Nanobody replacements against a Halomonas phage protein

The target is a phage protein from Halomonas.

Target sequence: MTEKLTIDEAARIAEEAFAPYECKTKEVDDGDLLKVAVDVNGHLVDVNDLHKDIFTDKEVFLSKLELARQRMSDIGADFGEWRTG

Starting nanobody, numbered sequentially rather than by an antibody scheme: QVQLQESGGGLVQAGGSLRLSCAASGHTSDTSGTGWFRQAPGKEREFVGAIRWKSGITSYADSVKDRFTISRDNAKNTVYLEMNNLKPEDTAVYYCAATVMTFDDGDDFVLKHYWGQGTQVTVSS

In silico complex, binder last:
């Protein structure tokens, strides 16, 4: 049985995905929404719409983070290695 | 609030060196980075370099690359700009700035910027 991510696990995964850039996360809506933002060289980039059904599903969540990494790279981010599993 | 205070400026001959300090105080826990900027008389403020607090990764403007080095001392909440092989065109008021990422009342993250008062660097030919 595949375990669902807790919000704390999702937050930690997001922080790792956007290293070395500063990433902040915040639980809102009684844990039903995870807010994620990254400071890319003075530009704030949000990873939106991380509702519970998204961030608890590891494969869907990692896909959203990979798309966000690409968006940040398009504005100049230089990411190191990131391992998903 | 974050307060920033620059020090270490002065007069130096071309080819010389100076080390600037940027001491941070107040609520520094949300600081994402510290940067150095400079403004010469009659010119716009320009980026010099920055350091990211968590990773320590630095970046520099092309005009100062290989001559300037940014470092930090986390125990003192201080960022340094070591300037070597100074040229008259480096003459400017040097400012440090901090970026702070915080969660506001609108349930969104925002970036805030804090600036020091500046320190004068004058490079004579």

All structures and outcomes are computed, not measured, with each effect judged by comparing predicted interfaces.

Round 1. The binder receives S55Q and F109L. S55 in CDR2 rests on target P20, while F109 in CDR3 covers target strand residues K24 to K26, K35, A37 and L44. The predicted complex is much looser than with the starting design, which remains the parent. No reliable pose emerges; leucine may cover too little of the strands, though either replacement could be responsible.

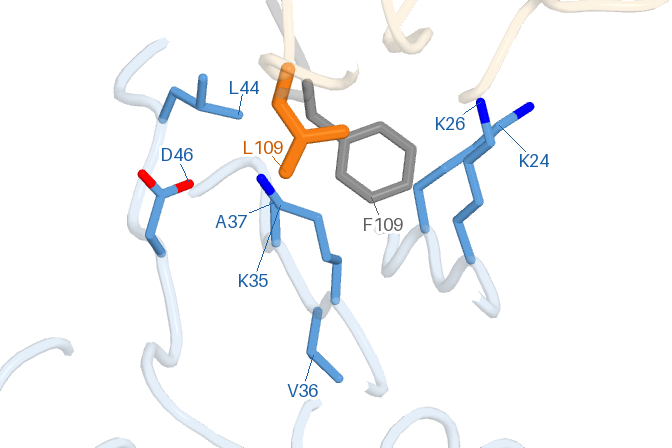
F109L near target K24, K26 and K35, with the old side chain gray, the new orange and target residues blue. Each close-up shows one of several predicted models, with close polar atoms joined by dashes; the text follows the consensus of the predictions, so the two can differ.

Round 2. M101L replaces a CDR3 methionine touching target E22, K24, A37, D39 and L44. This is predicted to be a better binder, and it becomes the parent. Leucine touches only target K24 and A37, but binder S55 and T99 gain hydrogen bonds to the target's P20 backbone and D39, respectively. A compact hydrophobic side chain may let its neighbours settle closer.

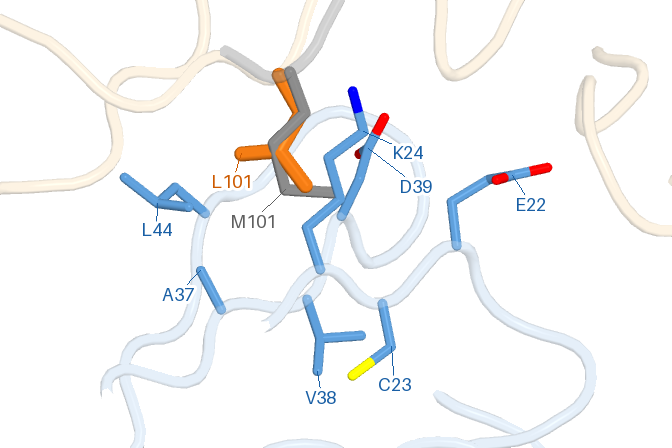
M101L with target E22, K24, A37 and D39.

Round 3. D30L, R52D and T99L change residues that respectively form a salt bridge with target K24 and hydrogen bonds with N41 and D39. Predicted binding falls sharply, so the parent stays. The binder cannot be placed confidently, perhaps because three polar partners change at once.

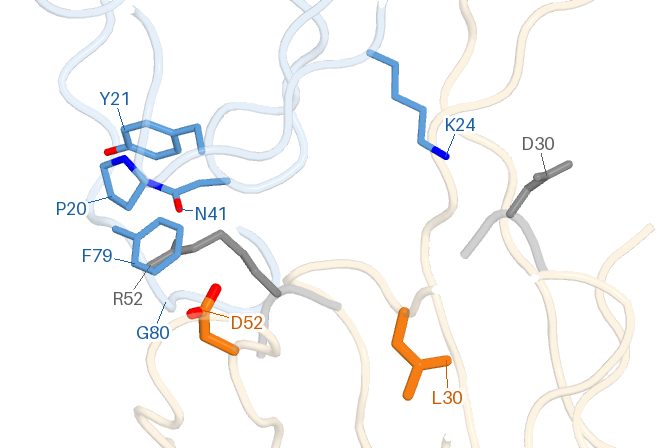
R52D and D30L with target Y21, K24 and N41.

Round 4. T99F, D107G and F109W all fall in CDR3, where T99 bonds to target D39, D107 grazes K35 and F109 lies across the strands. The modelled complex is tighter, and all three carry forward. F99 packs against target D39, N41 and G42, and binder F47 reaches N41. The G107 backbone hydrogen-bonds to target K35, while W109 keeps the strand packing and bonds to that lysine's backbone, presumably through its indole NH. Together these seem to outweigh the lost links from binder D30 and S55 to target K24 and P20.

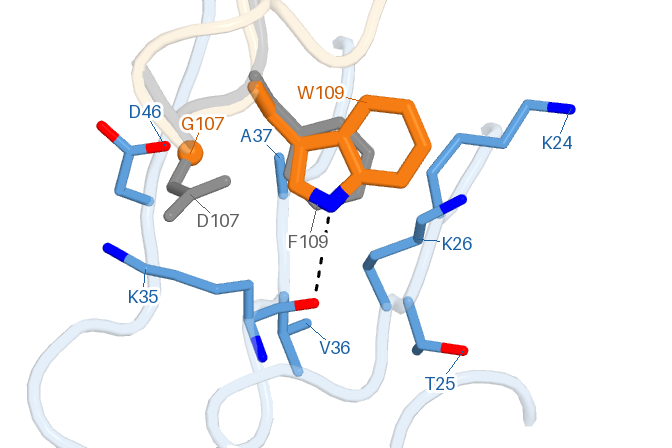
F109W and D107G with target K24, K26 and K35.

Round 5. F99L, L101Q and L111I alter three residues around target D39; L101 also touches target K24, and L111 covers G42, H43 and L44. The variant is expected to bind far more poorly and is dropped. With no dependable pose, one can only suspect that the hydrophobic cover loses its fit.

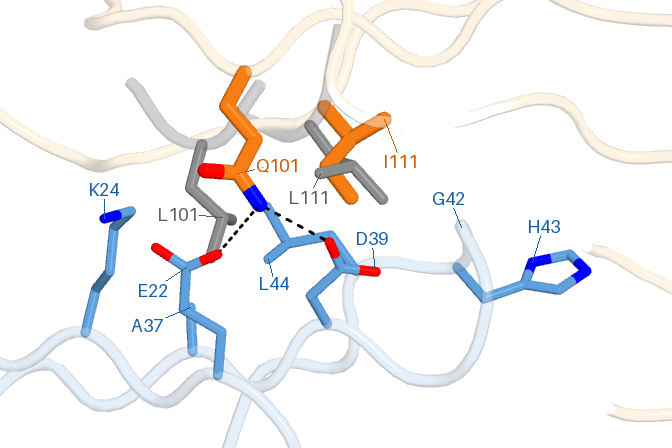
L111I and L101Q with target K24, D39 and L44.

Round 6. S32H changes a CDR1 serine that touches target E22 and bonds to D39, while F99T and L101H change two residues packed against that aspartate. The prediction is greatly reduced binding, and the parent stands. Placement is uncertain; the histidines may crowd the site while threonine gives up aromatic packing.

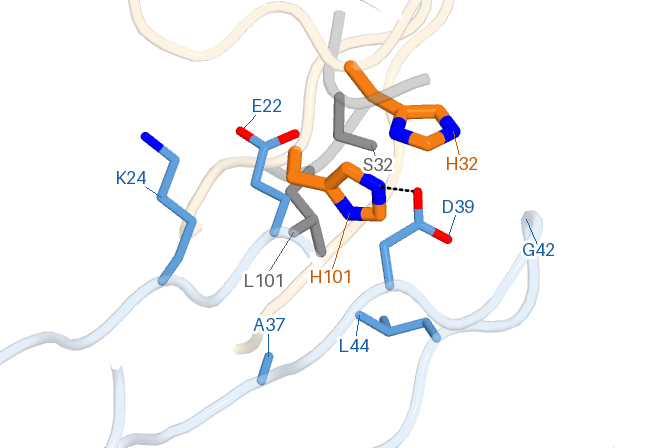
L101H and S32H with target E22, K24 and D39.

Round 7. S32D, D108N and W109F affect the hydrogen bond to target D39, a salt bridge to K35 and the bond to its backbone, respectively. The complex is predicted to be looser, so none is kept. D32 pairs with target K24 but sits near the like-charged E22. N108 retains only a hydrogen bond to target K35, and F109 packs without the backbone bond. Repulsion and a weaker hold on the lysine could both contribute.

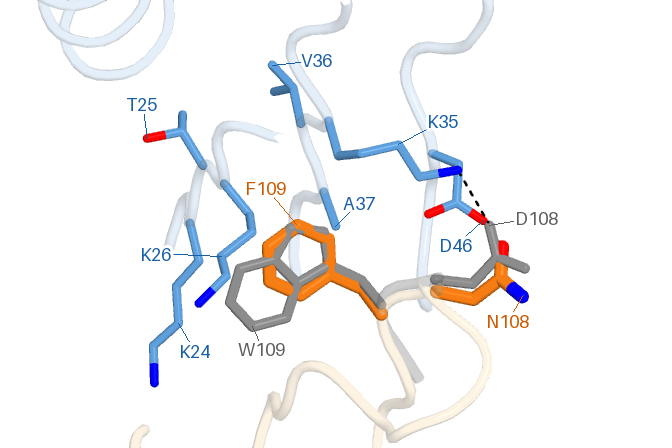
W109F and D108N with target K24, K26 and K35.

Round 8. G33S changes a glycine grazing target D39, alongside F99Y and L111D, whose original side chains flank target G42. This makes a much poorer predicted binder, leaving the parent in place. There is no trustworthy pose, but a carboxylate at 111 would plausibly repel target D39 and sacrifice packing.

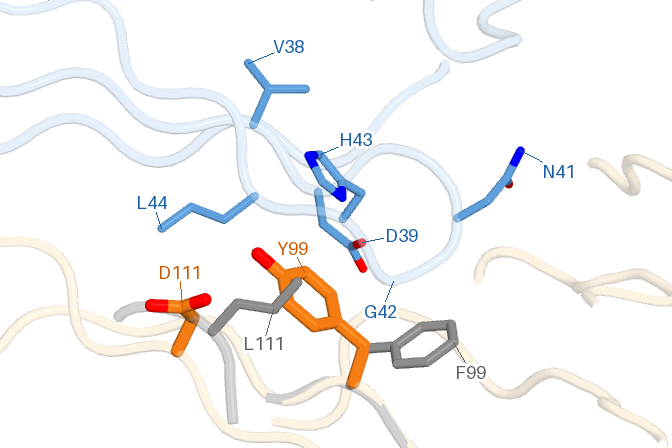
L111D and F99Y laid onto the parent's pose, with target D39, G42 and L44.

Round 9. G33K and V110R replace residues in glancing contact with target D39 and L44, respectively. Computed binding drops steeply, and both are discarded. No clear docking results; these long cationic side chains may not fit, despite the nearby target acids.

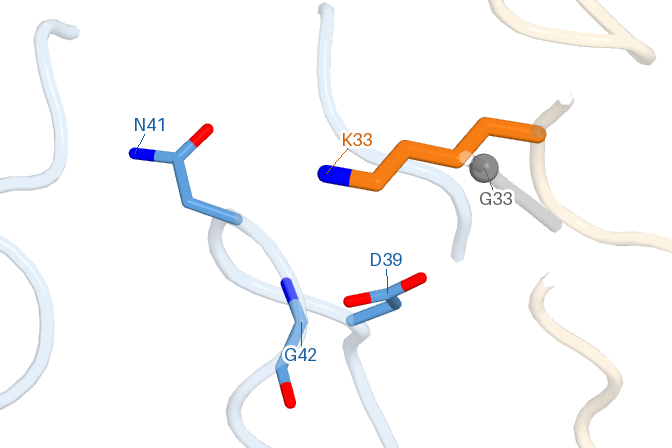
G33K with target D39, N41 and G42.

Round 10. G33T and S55D alter residues that just brush target D39 and P20, respectively. The predicted complex is tighter, giving a new parent. T33 only skims target E22 and D39, and D55 has no lasting contact. Binder L101 gains a backbone bond to target K24 and packing on A37, but binder S32 loses target D39 and binder D62 approaches the like-charged target D78. These mixed changes do not readily explain the gain.

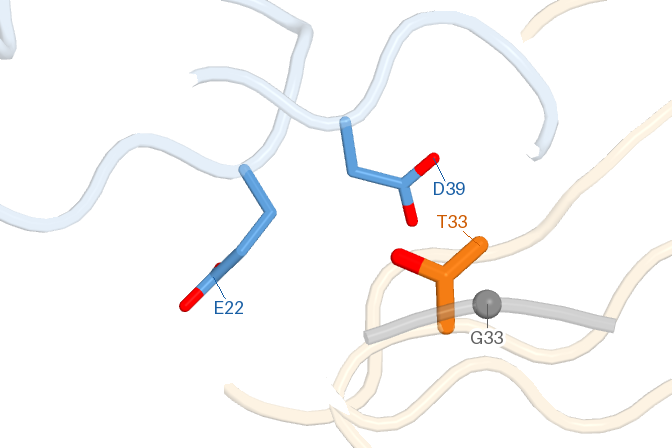
G33T with target E22 and D39.

Round 11. T34V in CDR1 and G56D in CDR2 change residues with no consistent target contact. The variant is predicted to bind better, and both carry forward. Neither new residue engages the target, yet binder S32 and T33 now both hydrogen-bond to target D39. The like-charge approach disappears, as do L101's recent gains. The benefit is probably indirect, perhaps through the seating of CDR1.

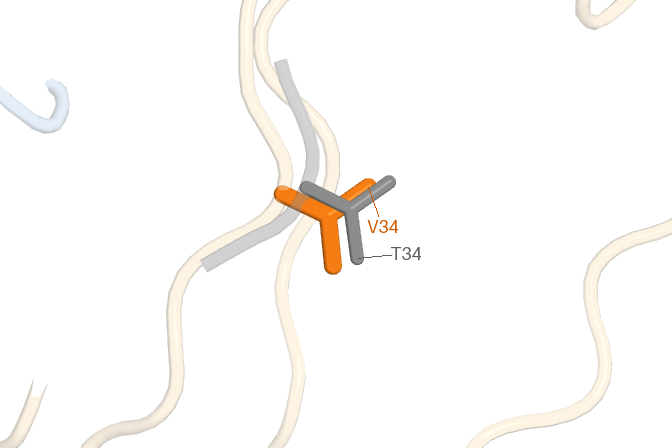
T34V, with no target residue close enough to draw.

Round 12. K54R and D108E preserve the charges of residues salt-bridged to target E22 and K35, respectively. Predicted binding is about unchanged, and the parent is retained. R54 keeps its bridge, whereas E108 loses steady contact, suggesting that the bridge from 108 is not essential.

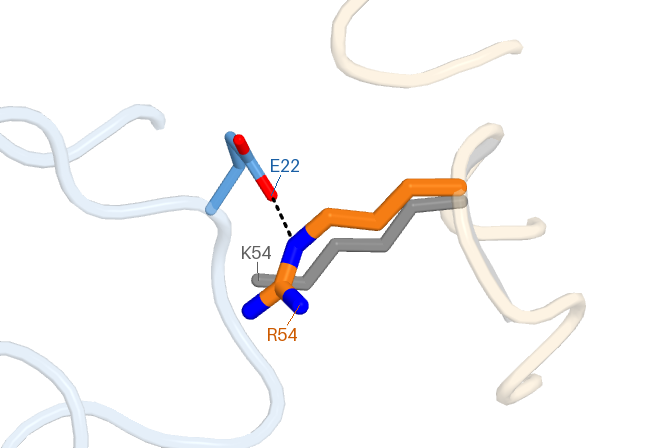
K54R with target E22.

Round 13. F99W and H113A both face a target loop, where F99 touches N41 and G42, and H113 bonds to the G42 backbone. The modelled complex is far looser, so the parent stays. W99 still packs there and reaches target D39, but A113 loses contact and binder G107 loses its bond to target K35. Either the larger ring or the missing histidine could unsettle CDR3.

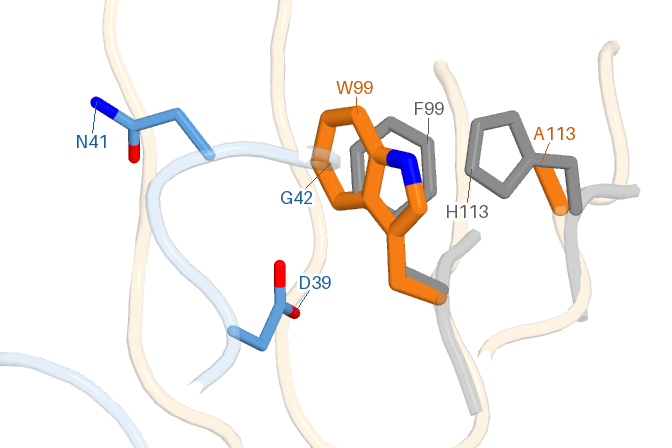
F99W and H113A with target D39, N41 and G42.

Round 14. S32H replaces the serine bonded to target D39, and I57P an isoleucine resting on target P20. A far poorer binder is predicted, and neither is adopted. The pose is unresolved; histidine may be too large, and proline may distort the CDR2 backbone.

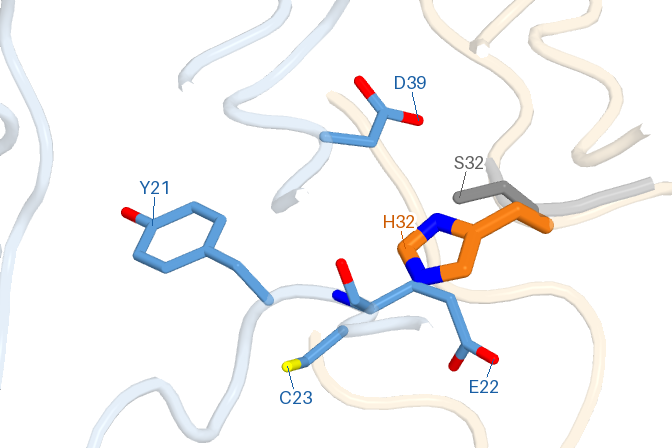
S32H laid onto the parent's pose, with target E22 and D39.

Round 15. V110T and L111Y change a valine skimming target L44 and the leucine covering target D39 and G42 to L44. They are computed to weaken binding greatly and are set aside. No convincing pose remains, possibly because tyrosine overfills the leucine's space.

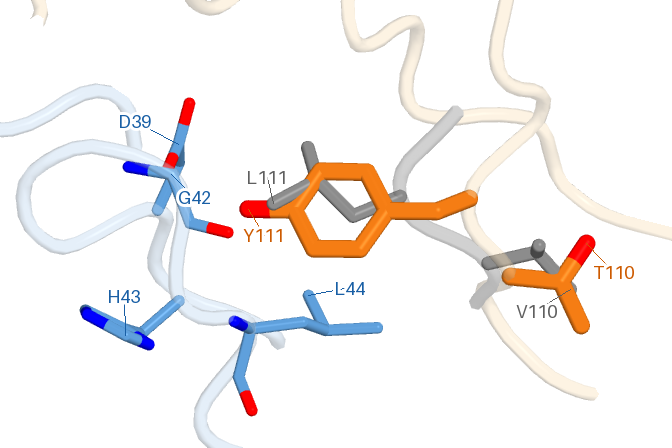
L111Y and V110T with target D39, H43 and L44.

Round 16. L101Y alone replaces the leucine against target K24 and D39. The predicted complex is much looser, so leucine stays. Tyrosine packs more widely and adds hydrogen bonds to the target backbone, but binder G107 loses its bond to target K35, and binder L111 and H113 lose packing on H43 and G42. The ring seems to gain its contacts by displacing the rest of CDR3.

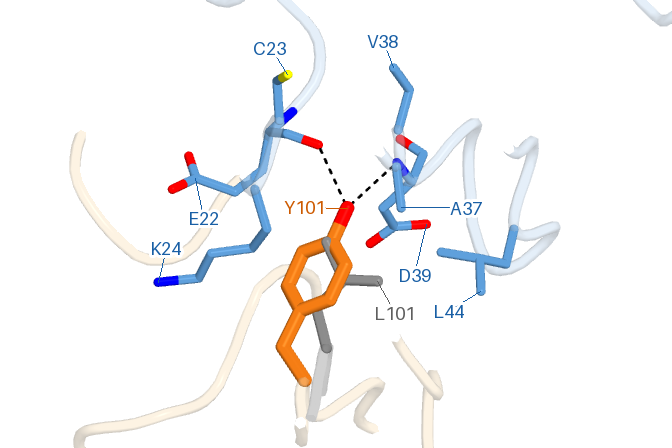
L101Y with target E22, K24, D39 and L44.

Round 17. F99Y adds a hydroxyl to the ring lying on target N41 and G42. The binder is predicted to be much poorer, and phenylalanine stays. Y99 also touches target D39, and binder S59 bonds to N41, while binder S32 and H113 lose packing on target D39 and G42. The hydroxyl may be hard to accommodate, though these modest shifts hardly explain so large a loss.

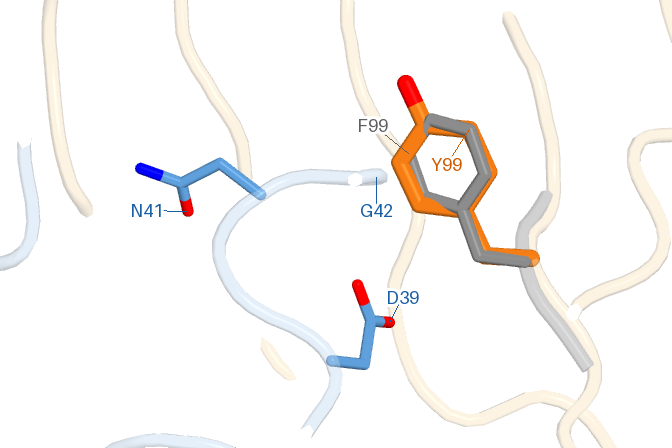
F99Y with target D39, N41 and G42.

Round 18. T33I and F103D accompany F99Y at that same loop contact. T33 bonds to target D39, and F103 lies on target K26, V28 and K35. Predicted binding is severely reduced, leaving the parent unchanged. No pose is reliable. F99Y might suffice, and removing T33's hydroxyl and F103's ring may add to the cost.

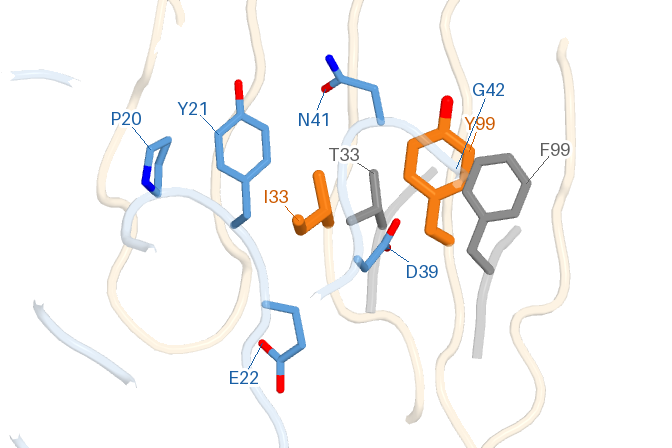
F99Y and T33I with target E22, D39 and N41.

Round 19. L111F replaces the leucine on target D39, G42, H43 and L44. The modelled complex is looser, and the parent is kept. Phenylalanine touches the same residues, but binder S32 and L101 lose packing on target D39, L101 shifting to A37 and L44, and binder R52 loses a bond to the target's P20 backbone. The extra bulk probably nudges the binder out of position.

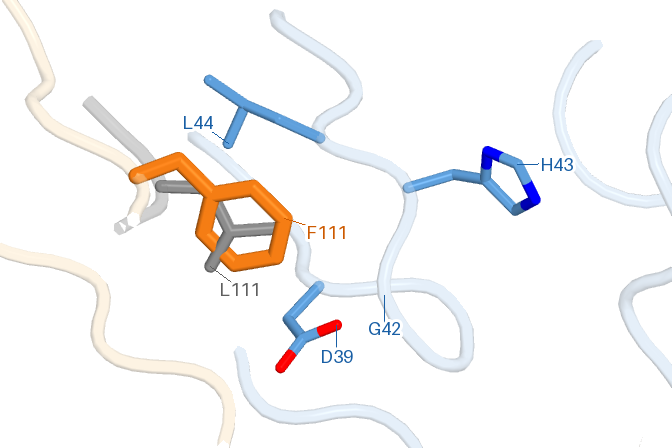
L111F with target D39, G42, H43 and L44.

The best design comes from round 11 and is predicted to bind far better than the start. It carries G33T, T34V, S55D, G56D, T99F, M101L, D107G and F109W.

Final sequence: QVQLQESGGGLVQAGGSLRLSCAASGHTSDTSTVGWFRQAPGKEREFVGAIRWKDDITSYADSVKDRFTISRDNAKNTVYLEMNNLKPEDTAVYYCAAFVLTFDDGGDWVLKHYWGQGTQVTVSS

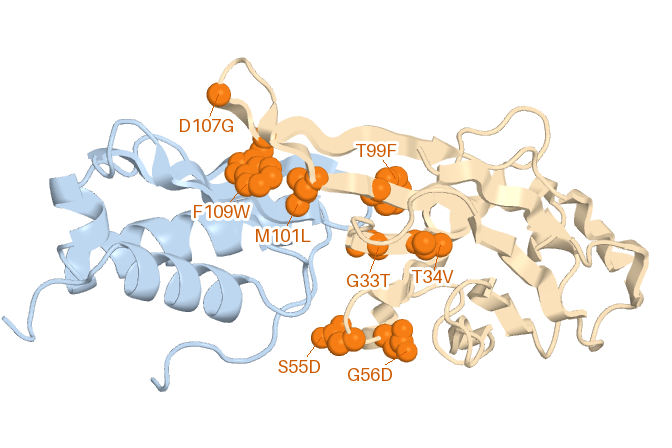
The final complex, with the target pale blue, the binder pale orange and side chains differing from the start as orange spheres.

The predictions favor a CDR3 with closely sized hydrophobic side chains: F103 and W109 over the target's lysine-bearing strands, L101 beside target K24 and D39, and F99 and L111 around target G42. Single replacements support leucine at 101 and 111, and phenylalanine over tyrosine at 99; the other preferences rest on grouped changes.

Around this core they favor small hydroxyl side chains at binder 32 and 33 for target D39, a positive charge at 54 for target E22, and hydrogen bonds from G107 and W109 to target K35 and from H113 to target G42. They argue against bulk or negative charge at 32, larger rings at 99, and aromatic or polar residues at 101 and 111, where a new local contact can come at the expense of the surrounding fit.